Client: The target is antibiotic biosynthesis monooxygenase from Bacteroidota: MVIRVVRMYFKEEHVEDFLKLFDETKDQIRNFEGCQHLELLQDNGQEHILTTYSYWKDLKSLDRYRHSALFMEVWSQMKKYFAAKPIAFSCTKLVEVEGQKAEPQEKA
The starting minibinder is: SSFRAMLRVLRRLRRRYEEYRDSYDFFDLFQDAFWDEYFRVLPELSEEDEDRVFDAYDDELEEYYESR

Computed backbone of the complex, before any changes:
């Protein structure tokens, strides 16, 4: 499983334009073959900084999405909204830690 | 000038394309290099030449994916 993170710095006047574009395309992206998760995150301090956070079955699945007409159409529009260089990278999940839910805490 | 700033971006894009074309992570390397060049020259670019820079970027990405 591959985790893809794209942190974007939008021109403030174009944040709404991006949100509309994402709203129009999010279901197509989420249902693209090999996509396992998709979130849009907003920075708590700077509302014009938005991050997509997605899971893909493997690198091939992510690369297939990048080759798609869907991706090229979205990317060609959204990149004109950037005020600064985005930060983008892909990761492998090494460890996932689950919360404890089966045992009540005993108080001393 | 705007025209010369545009040509700098186009030339550097072509060099980075050739440098990265066989890399597995081509997209990330190429887009990173594009943004470095684009934002460096942006103050000198006219709106018209900015559009041409984006068109060239799109054309090189399309070329890459069609060649795979």
């Amino acid at each position: 499983m591959v985790i893809r993170v794209v942190r974007m710095y939008f021109k403030e006047e174009h944040v709404e334009d991006f949100l509309k574009l994402f709203d129009e395309t999010k279901d197509q992206i989420r249902n693209f073959e090999g996509c396992q998760h998709l979130e849009l995150l907003q920075d708590n301090g700077q509302e014009h900084i938005l991050t997509t956070y997605s899971y893909w079955k493997d690198l091939k699945s992510l690369d297939r999405y990048r080759h798609s007409a869907l991706f090229m159409e979205v990317w060609s529009q959204m990149k004109k909204y950037f005020a600064a260089k985005p930060i983008a990278f892909s990761c492998t999940k090494l460890v996932e830690v689950e919360g404890q839910k089966a045992e009540p805490q005993e108080k001393a | 000038s705007s025209f010369r700033a545009m040509l700098r971006v186009l030339r550097r894009l072509r060099r980075r394309y050739e440098e990265y074309r066989d890399s597995y992570d081509f997209f990330d390397l190429f887009q990173d290099a594009f943004w470095d060049e684009y934002f460096r020259v942006l103050p000198e670019l006219s709106e018209e030449d900015e559009d041409r820079v984006f068109d060239a970027y799109d054309d090189e990405l399309e070329e890459y994916y069609e060649s795979r």

Consultant: All structures and binding changes here are computed, and none is confirmed by measurement.

Client: Binder Phe27 rests against target Arg66, Phe71 and Trp75, and Asp28 forms salt bridges with target Arg4 and Arg66. With Phe27→Glu and Asp28→Ala, does the binder hold on any differently?

Consultant: Yes, its predicted hold is far weaker, and no reliable bound arrangement emerges. Putting a charge against aromatic rings while removing salt bridges is probably costly.

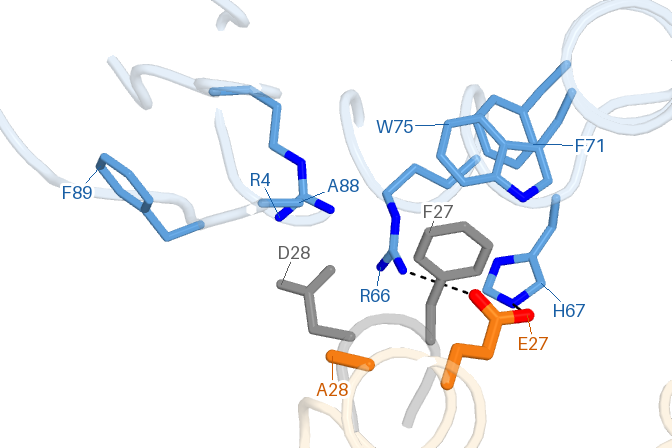
Phe27→Glu and Asp28→Ala near target Arg4, Arg66, Phe71 and Trp75, with old side chains gray, new ones orange and target residues blue. Throughout, dashed lines are the polar contacts of just the one model drawn; the discussion ignores those that don't recur across predictions.

Client: Binder Asp58 pairs with target Lys79. Rank Asp58→Leu plus Asp28→Asn, beside the target arginines, against the start: which binds more strongly?

Consultant: The start, by a wide predicted margin. The variant cannot be placed with confidence, perhaps because both swaps remove negative charges facing positive target residues.

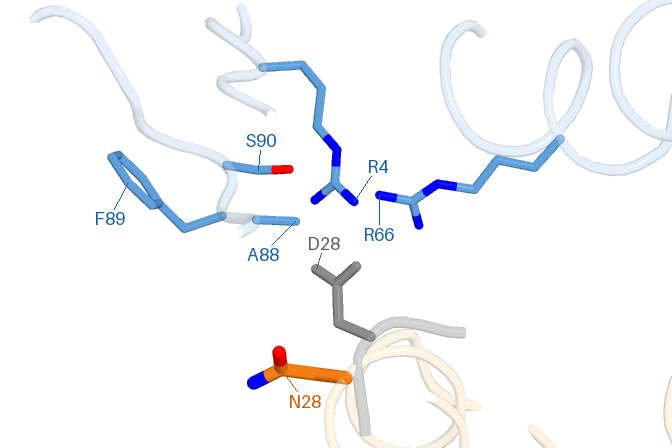
Asp28→Asn, overlaid on the earlier pose, near target Arg4 and Arg66.

Client: Binder Tyr57 hydrogen-bonds to target Trp75 and lies against it and Lys79, while Tyr65 touches target Arg66 and His67. Where does Tyr57→Trp with Tyr65→Asn land?

Consultant: On par in the predictions, so the start remains the working design. Trp57 keeps the packing without the hydrogen bond, and Asn65 reaches only target His67. Binder Phe27 leaves target Arg66, but binder Tyr64 now meets His67, which may compensate.

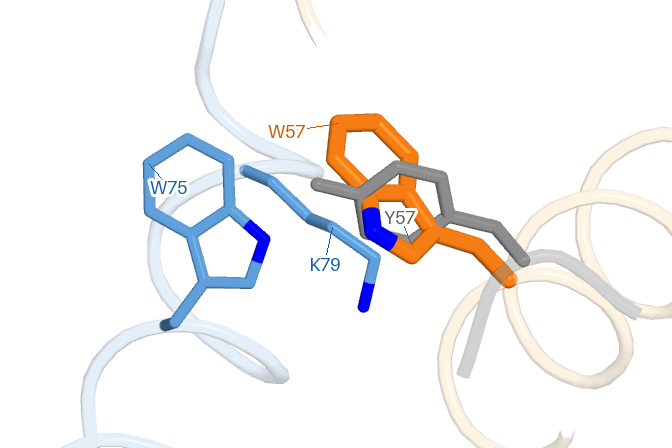
Tyr57→Trp beside target Trp75 and Lys79.

Client: Asp28→Trp and Tyr57→Val replace the partners of the target's arginines and Trp75. Does this variant hold on more tightly?

Consultant: Seemingly not; its modelled grip loosens greatly, with no dependable pose. Tryptophan cannot form salt bridges, and valine is probably too short to stand in for tyrosine.

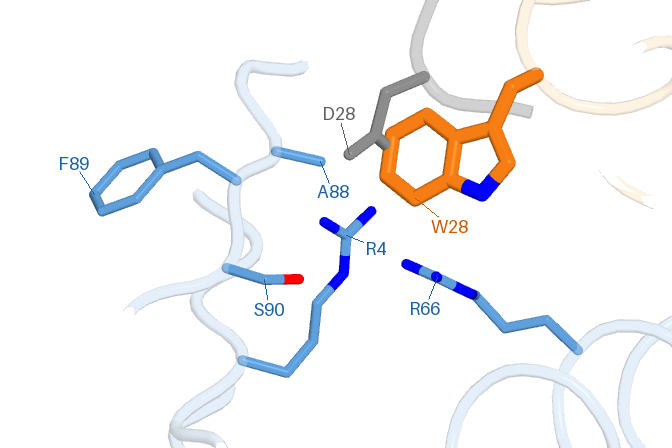
Asp28→Trp near target Arg4 and Arg66.

Client: Binder Trp35 sits against target Lys79, Phe82, Lys85 and Pro86, and Phe54 against target Lys79 and Lys80. Is Trp35→Glu with Phe54→Trp predicted to bind more strongly?

Consultant: No, it is predicted to bind more weakly. Glu35 keeps only Lys85, and Trp54 only Lys79. The binder shifts, gaining contacts with target Ala83 and Lys11, but its Phe27 leaves the target's aromatic rings and its Asp28 loses Arg4. Removing the ring at 35 plausibly removes an anchor.

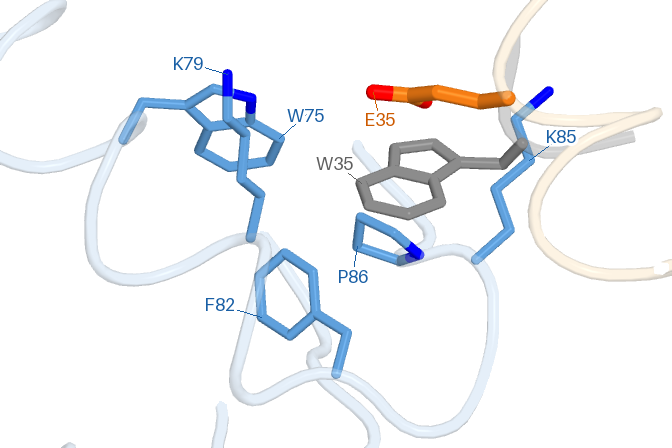
Trp35→Glu near target Lys79, Phe82, Lys85 and Pro86.

Client: Binder Asp32 forms a salt bridge with target Lys85, as Asp58 does with Lys79. Is binding worse or better with Asp32→Pro and Asp58→Lys?

Consultant: Far worse, as computed, with no trustworthy placement. Proline may disrupt the binder's second helix, and Lys58 may repel target Lys79.

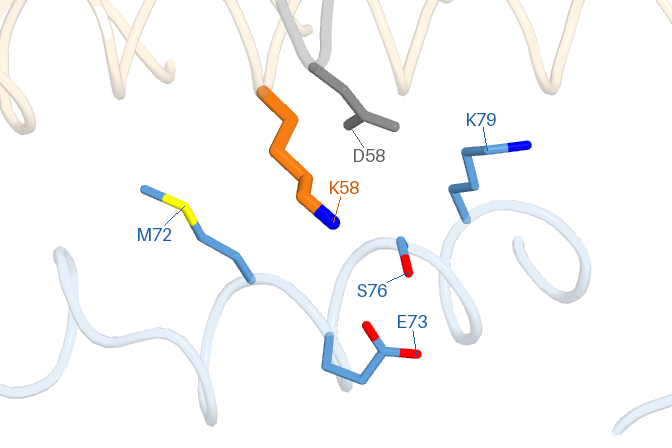
Asp58→Lys near target Ser76 and Lys79.

Client: Back to the binder rings at 35 and 54, which both touch target Lys79. Do Trp35→Phe and Phe54→His change the hold?

Consultant: Yes, the predicted hold improves, and this becomes the working design. Phe35 nestles against target Trp75, Phe82, Lys85 and Pro86. His54 preserves the packing and adds a hydrogen bond to Lys79, while Tyr24, in a binder loop, gains target Lys60, Asp63 and Arg66. The smaller ring may fit better, or the new bond may help; the swaps cannot be credited separately.

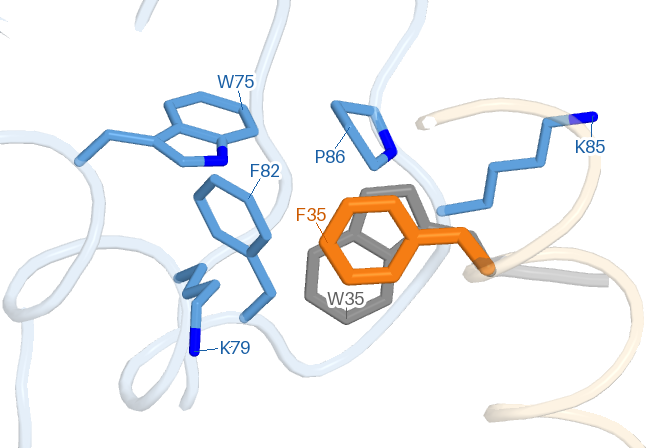
Trp35→Phe among target Trp75, Phe82, Lys85 and Pro86.

Client: Phe27→Trp enlarges the ring against target Arg66, Phe71 and Trp75, and His54→Gln replaces that new Lys79 partner. Which binds more strongly, variant or working design?

Consultant: The working design, by prediction. Trp27 and Gln54 keep the same neighbours, and Gln54 even adds a backbone hydrogen bond with target Lys79, so the contacts don't explain the decline.

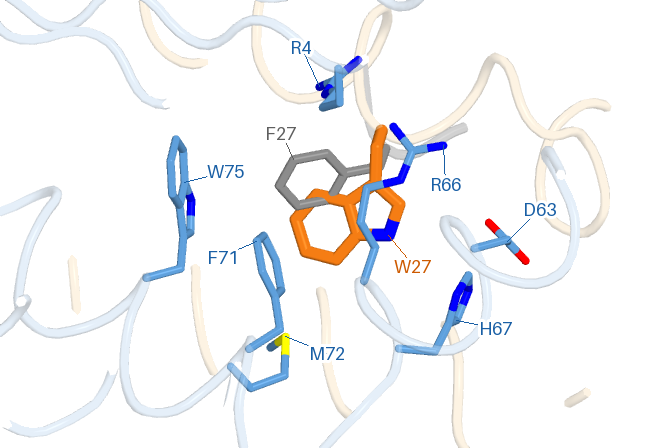
Phe27→Trp beside target Arg66, Phe71 and Trp75.

Client: Binder Asp28 now pairs with target Arg4 alone, and Tyr57 still bonds to target Trp75. Where does Asp28→Tyr with Tyr57→Leu land?

Consultant: Below the working design, as modelled. In a shifted pose, Tyr28 meets target Arg66, His67 and Phe71, Leu57 touches only target Lys79, and binder Tyr24 changes partners. The new contacts apparently cannot repay the lost salt bridge and Tyr57 hydrogen bond.

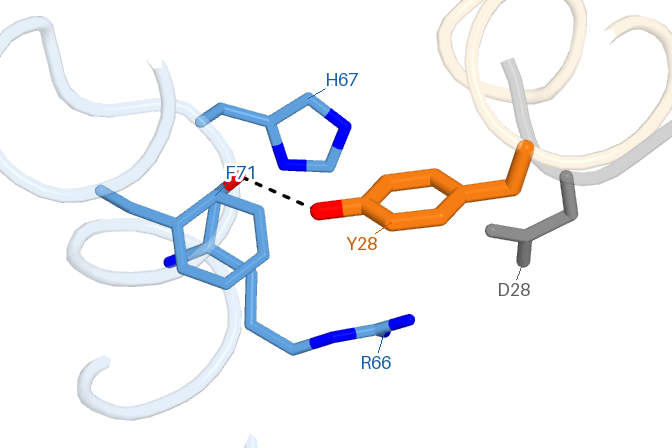
Asp28→Tyr near target Arg66, His67 and Phe71, with the old binder overlaid on the new pose.

Client: Binder Phe27 leans on target Phe71 and Trp75, and Tyr64 on target His67. Do Phe27→Tyr and Tyr64→Trp tighten the grip?

Consultant: Seemingly not; the computed grip loosens. Trp64 keeps His67, but Tyr27 retains only target Arg66, and binder Tyr57 loses Trp75. A hydroxyl at 27 may suit this nonpolar patch poorly.

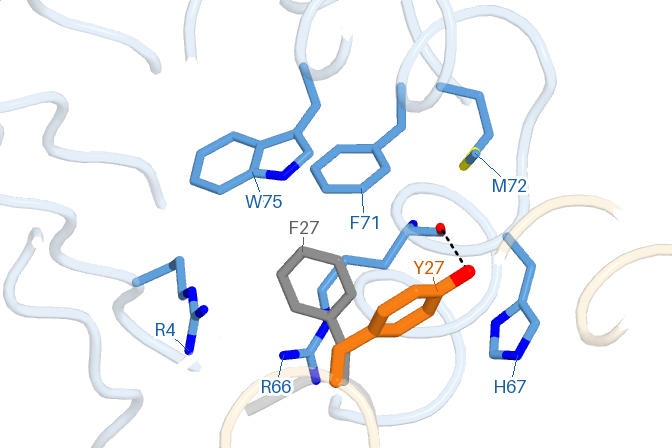
Phe27→Tyr near target Arg66, Phe71 and Trp75.

Client: Binder Glu50 forms a salt bridge with target Lys11, while binder Glu66 has no lasting contact. Is Glu50→Lys with Glu66→Ala predicted to bind more strongly?

Consultant: Yes, stronger binding is predicted, and both swaps carry forward. Neither new residue steadily touches the target, and binder Tyr24 loses its recently gained contacts, so the interface offers no clear explanation.

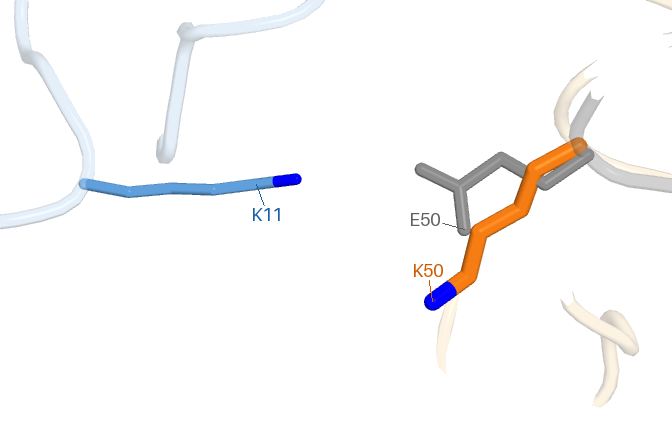
Glu50→Lys near target Lys11.

Client: Asp32→Gly and Asp58→Glu alter the partners of target Lys85 and Lys79. Is binding worse or better?

Consultant: Much worse in the predictions, with no convincing pose. Glycine may loosen the helix, and glutamate, though still negative, may be too long for its site.

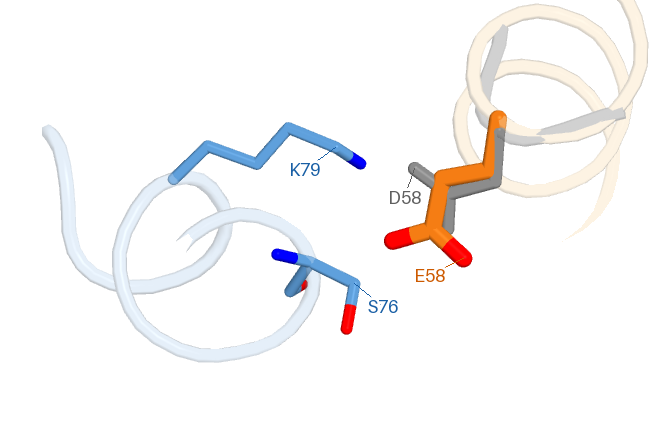
Asp58→Glu, overlaid on the earlier pose, near target Ser76 and Lys79.

Client: Binder Asp55 only grazes target Lys80, and Phe27 still lies on the target's aromatic patch. Does the hold differ with Phe27→Leu and Asp55→Leu?

Consultant: Yes, it is expected to weaken. Leu27 touches target Arg66 and His67 but misses Phe71 and Trp75, and Leu55 finds no stable partner. The patch may prefer a flat ring.

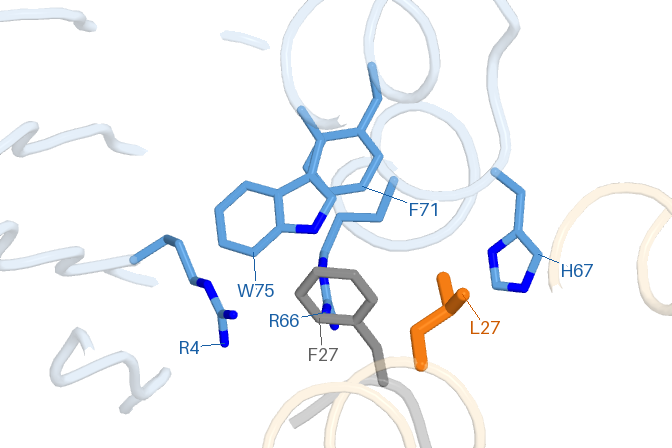
Phe27→Leu near target Arg66, His67, Phe71 and Trp75.

Client: Binder Gln31 touches target Trp75. How does Gln31→Thr, with Asp55→Glu beside target Lys80, rank against the working design?

Consultant: The variant is predicted to be stronger and becomes the working design. Thr31 still touches Trp75, and Glu55 has no persistent contact. Compact threonine might sit more neatly against the ring, but the contacts leave the cause open.

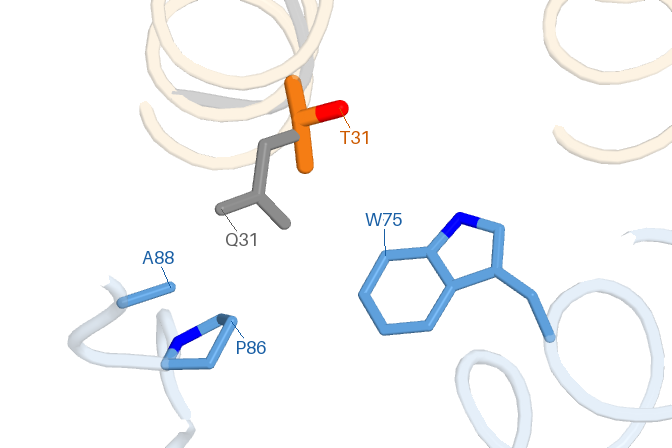
Gln31→Thr near target Trp75, Pro86 and Ala88.

Client: Binder Asp32 pairs with target Lys85, and Glu62 rests on target Met72. Where does Asp32→Asn with Glu62→Arg land?

Consultant: Level, as computed, so neither swap is kept. Asn32 hydrogen-bonds to Lys85, and Arg62 still touches Met72. The charge at 32 looks dispensable, suggesting that the proline and glycine variants suffer from helix disruption or their swaps at 58.

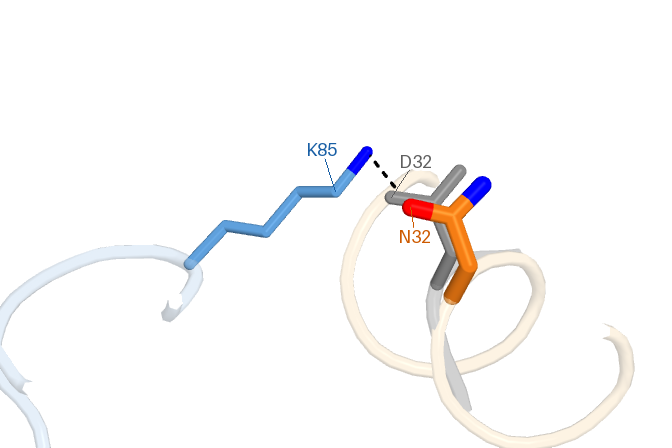
Asp32→Asn beside target Lys85.

Client: Binder Leu10 and Asp49 make no sustained contact with the target. Do Leu10→Val and Asp49→Glu tighten the hold?

Consultant: Seemingly not; the predicted grip stays similar, and the working design stands. Binder Tyr57 gains packing against target Trp75, but both conservative swaps remain off the interface, probably why they matter little.

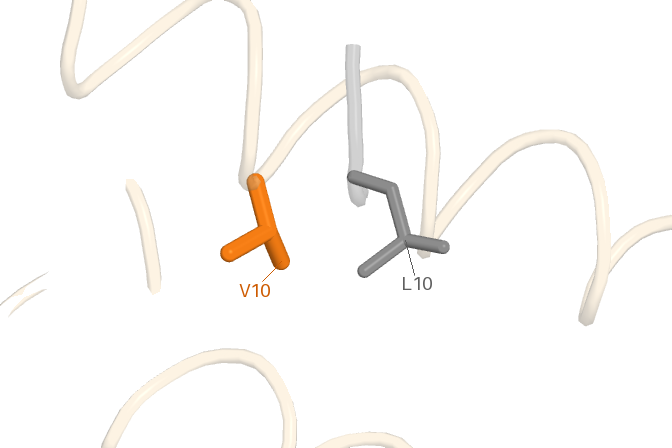
Leu10→Val, with the old binder overlaid on the new pose and no target residue close enough to draw.

Client: Binder Tyr57 bonds to target Trp75 and touches Lys79, while binder Ala66 has no regular partner. Is Tyr57→Trp with Ala66→His predicted to bind more strongly?

Consultant: No, far weaker binding is predicted. Trp57 touches both target residues without the hydrogen bond, and His66 stays unengaged. Binder Phe35 loses target Lys79 and Glu62 loses target Met72, despite gains at target Lys60 and His67. Since Tyr57→Trp is tolerated alongside Tyr65→Asn, the missing bond alone cannot explain this; His66 or the changed surroundings may contribute.

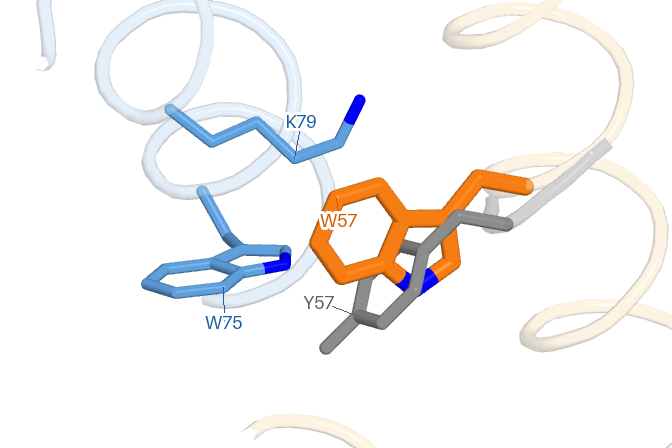
Tyr57→Trp near target Trp75 and Lys79.

Client: Binder Phe35 contacts target Trp75, Lys79, Phe82, Lys85 and Pro86, and Leu61 touches target Met72. Is binding worse or better with Phe35→Val and Leu61→Arg?

Consultant: Far worse, by prediction, with no credible bound arrangement. Valine probably underfills the ring's site, while arginine brings charge to a nonpolar contact.

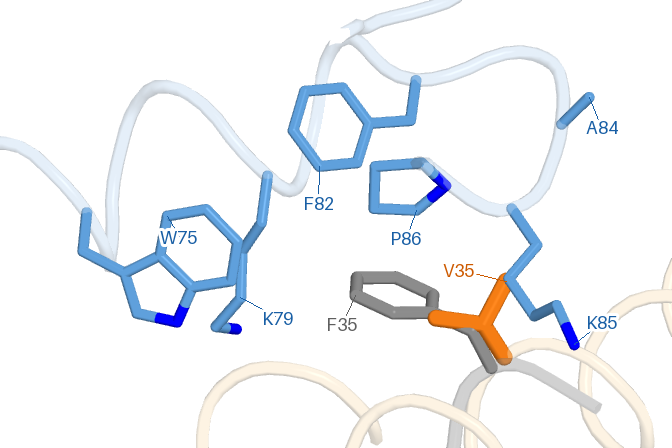
Phe35→Val, overlaid on the earlier pose, near target Trp75, Phe82, Lys85 and Pro86.

Client: Which design is best overall?

Consultant: The one carrying Gln31→Thr, Trp35→Phe, Glu50→Lys, Phe54→His, Asp55→Glu and Glu66→Ala. It is predicted to bind far better than the start, with a confidently modelled interface: SSFRAMLRVLRRLRRRYEEYRDSYDFFDLFTDAFFDEYFRVLPELSEEDKDRVHEAYDDELEEYYASR

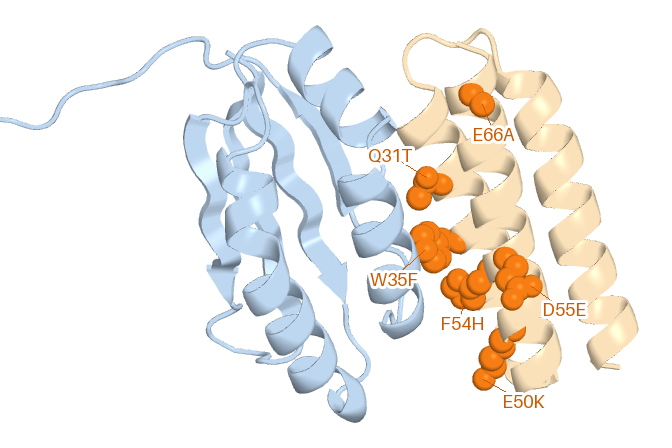
The final complex, with the target pale blue, the binder pale orange and side chains that differ from the start as orange spheres.

Client: What does this target want from a binder?

Consultant: The predictions favor aromatic packing bordered by acidic residues, though paired swaps make each preference an inference. On the binder's second helix, they favor Phe27 against target Phe71 and Trp75, Phe35 between target Trp75 and the Phe82–Pro86 loop, and compact Thr31 beside Trp75. Binder Asp36 and Phe39 also engage that loop, but are untested.

Among polar contacts, they favor binder Asp28 facing target Arg4, Asp58 and His54 facing target Lys79, and aspartate or asparagine at 32 facing target Lys85. On the third helix, Tyr57 against target Trp75 and Leu61 against target Met72 look worth keeping.

They disfavor variants that replace binder Phe27, Asp28 or Asp58, even with close relatives, remove the ring at 35 or 57, or put proline or glycine at 32.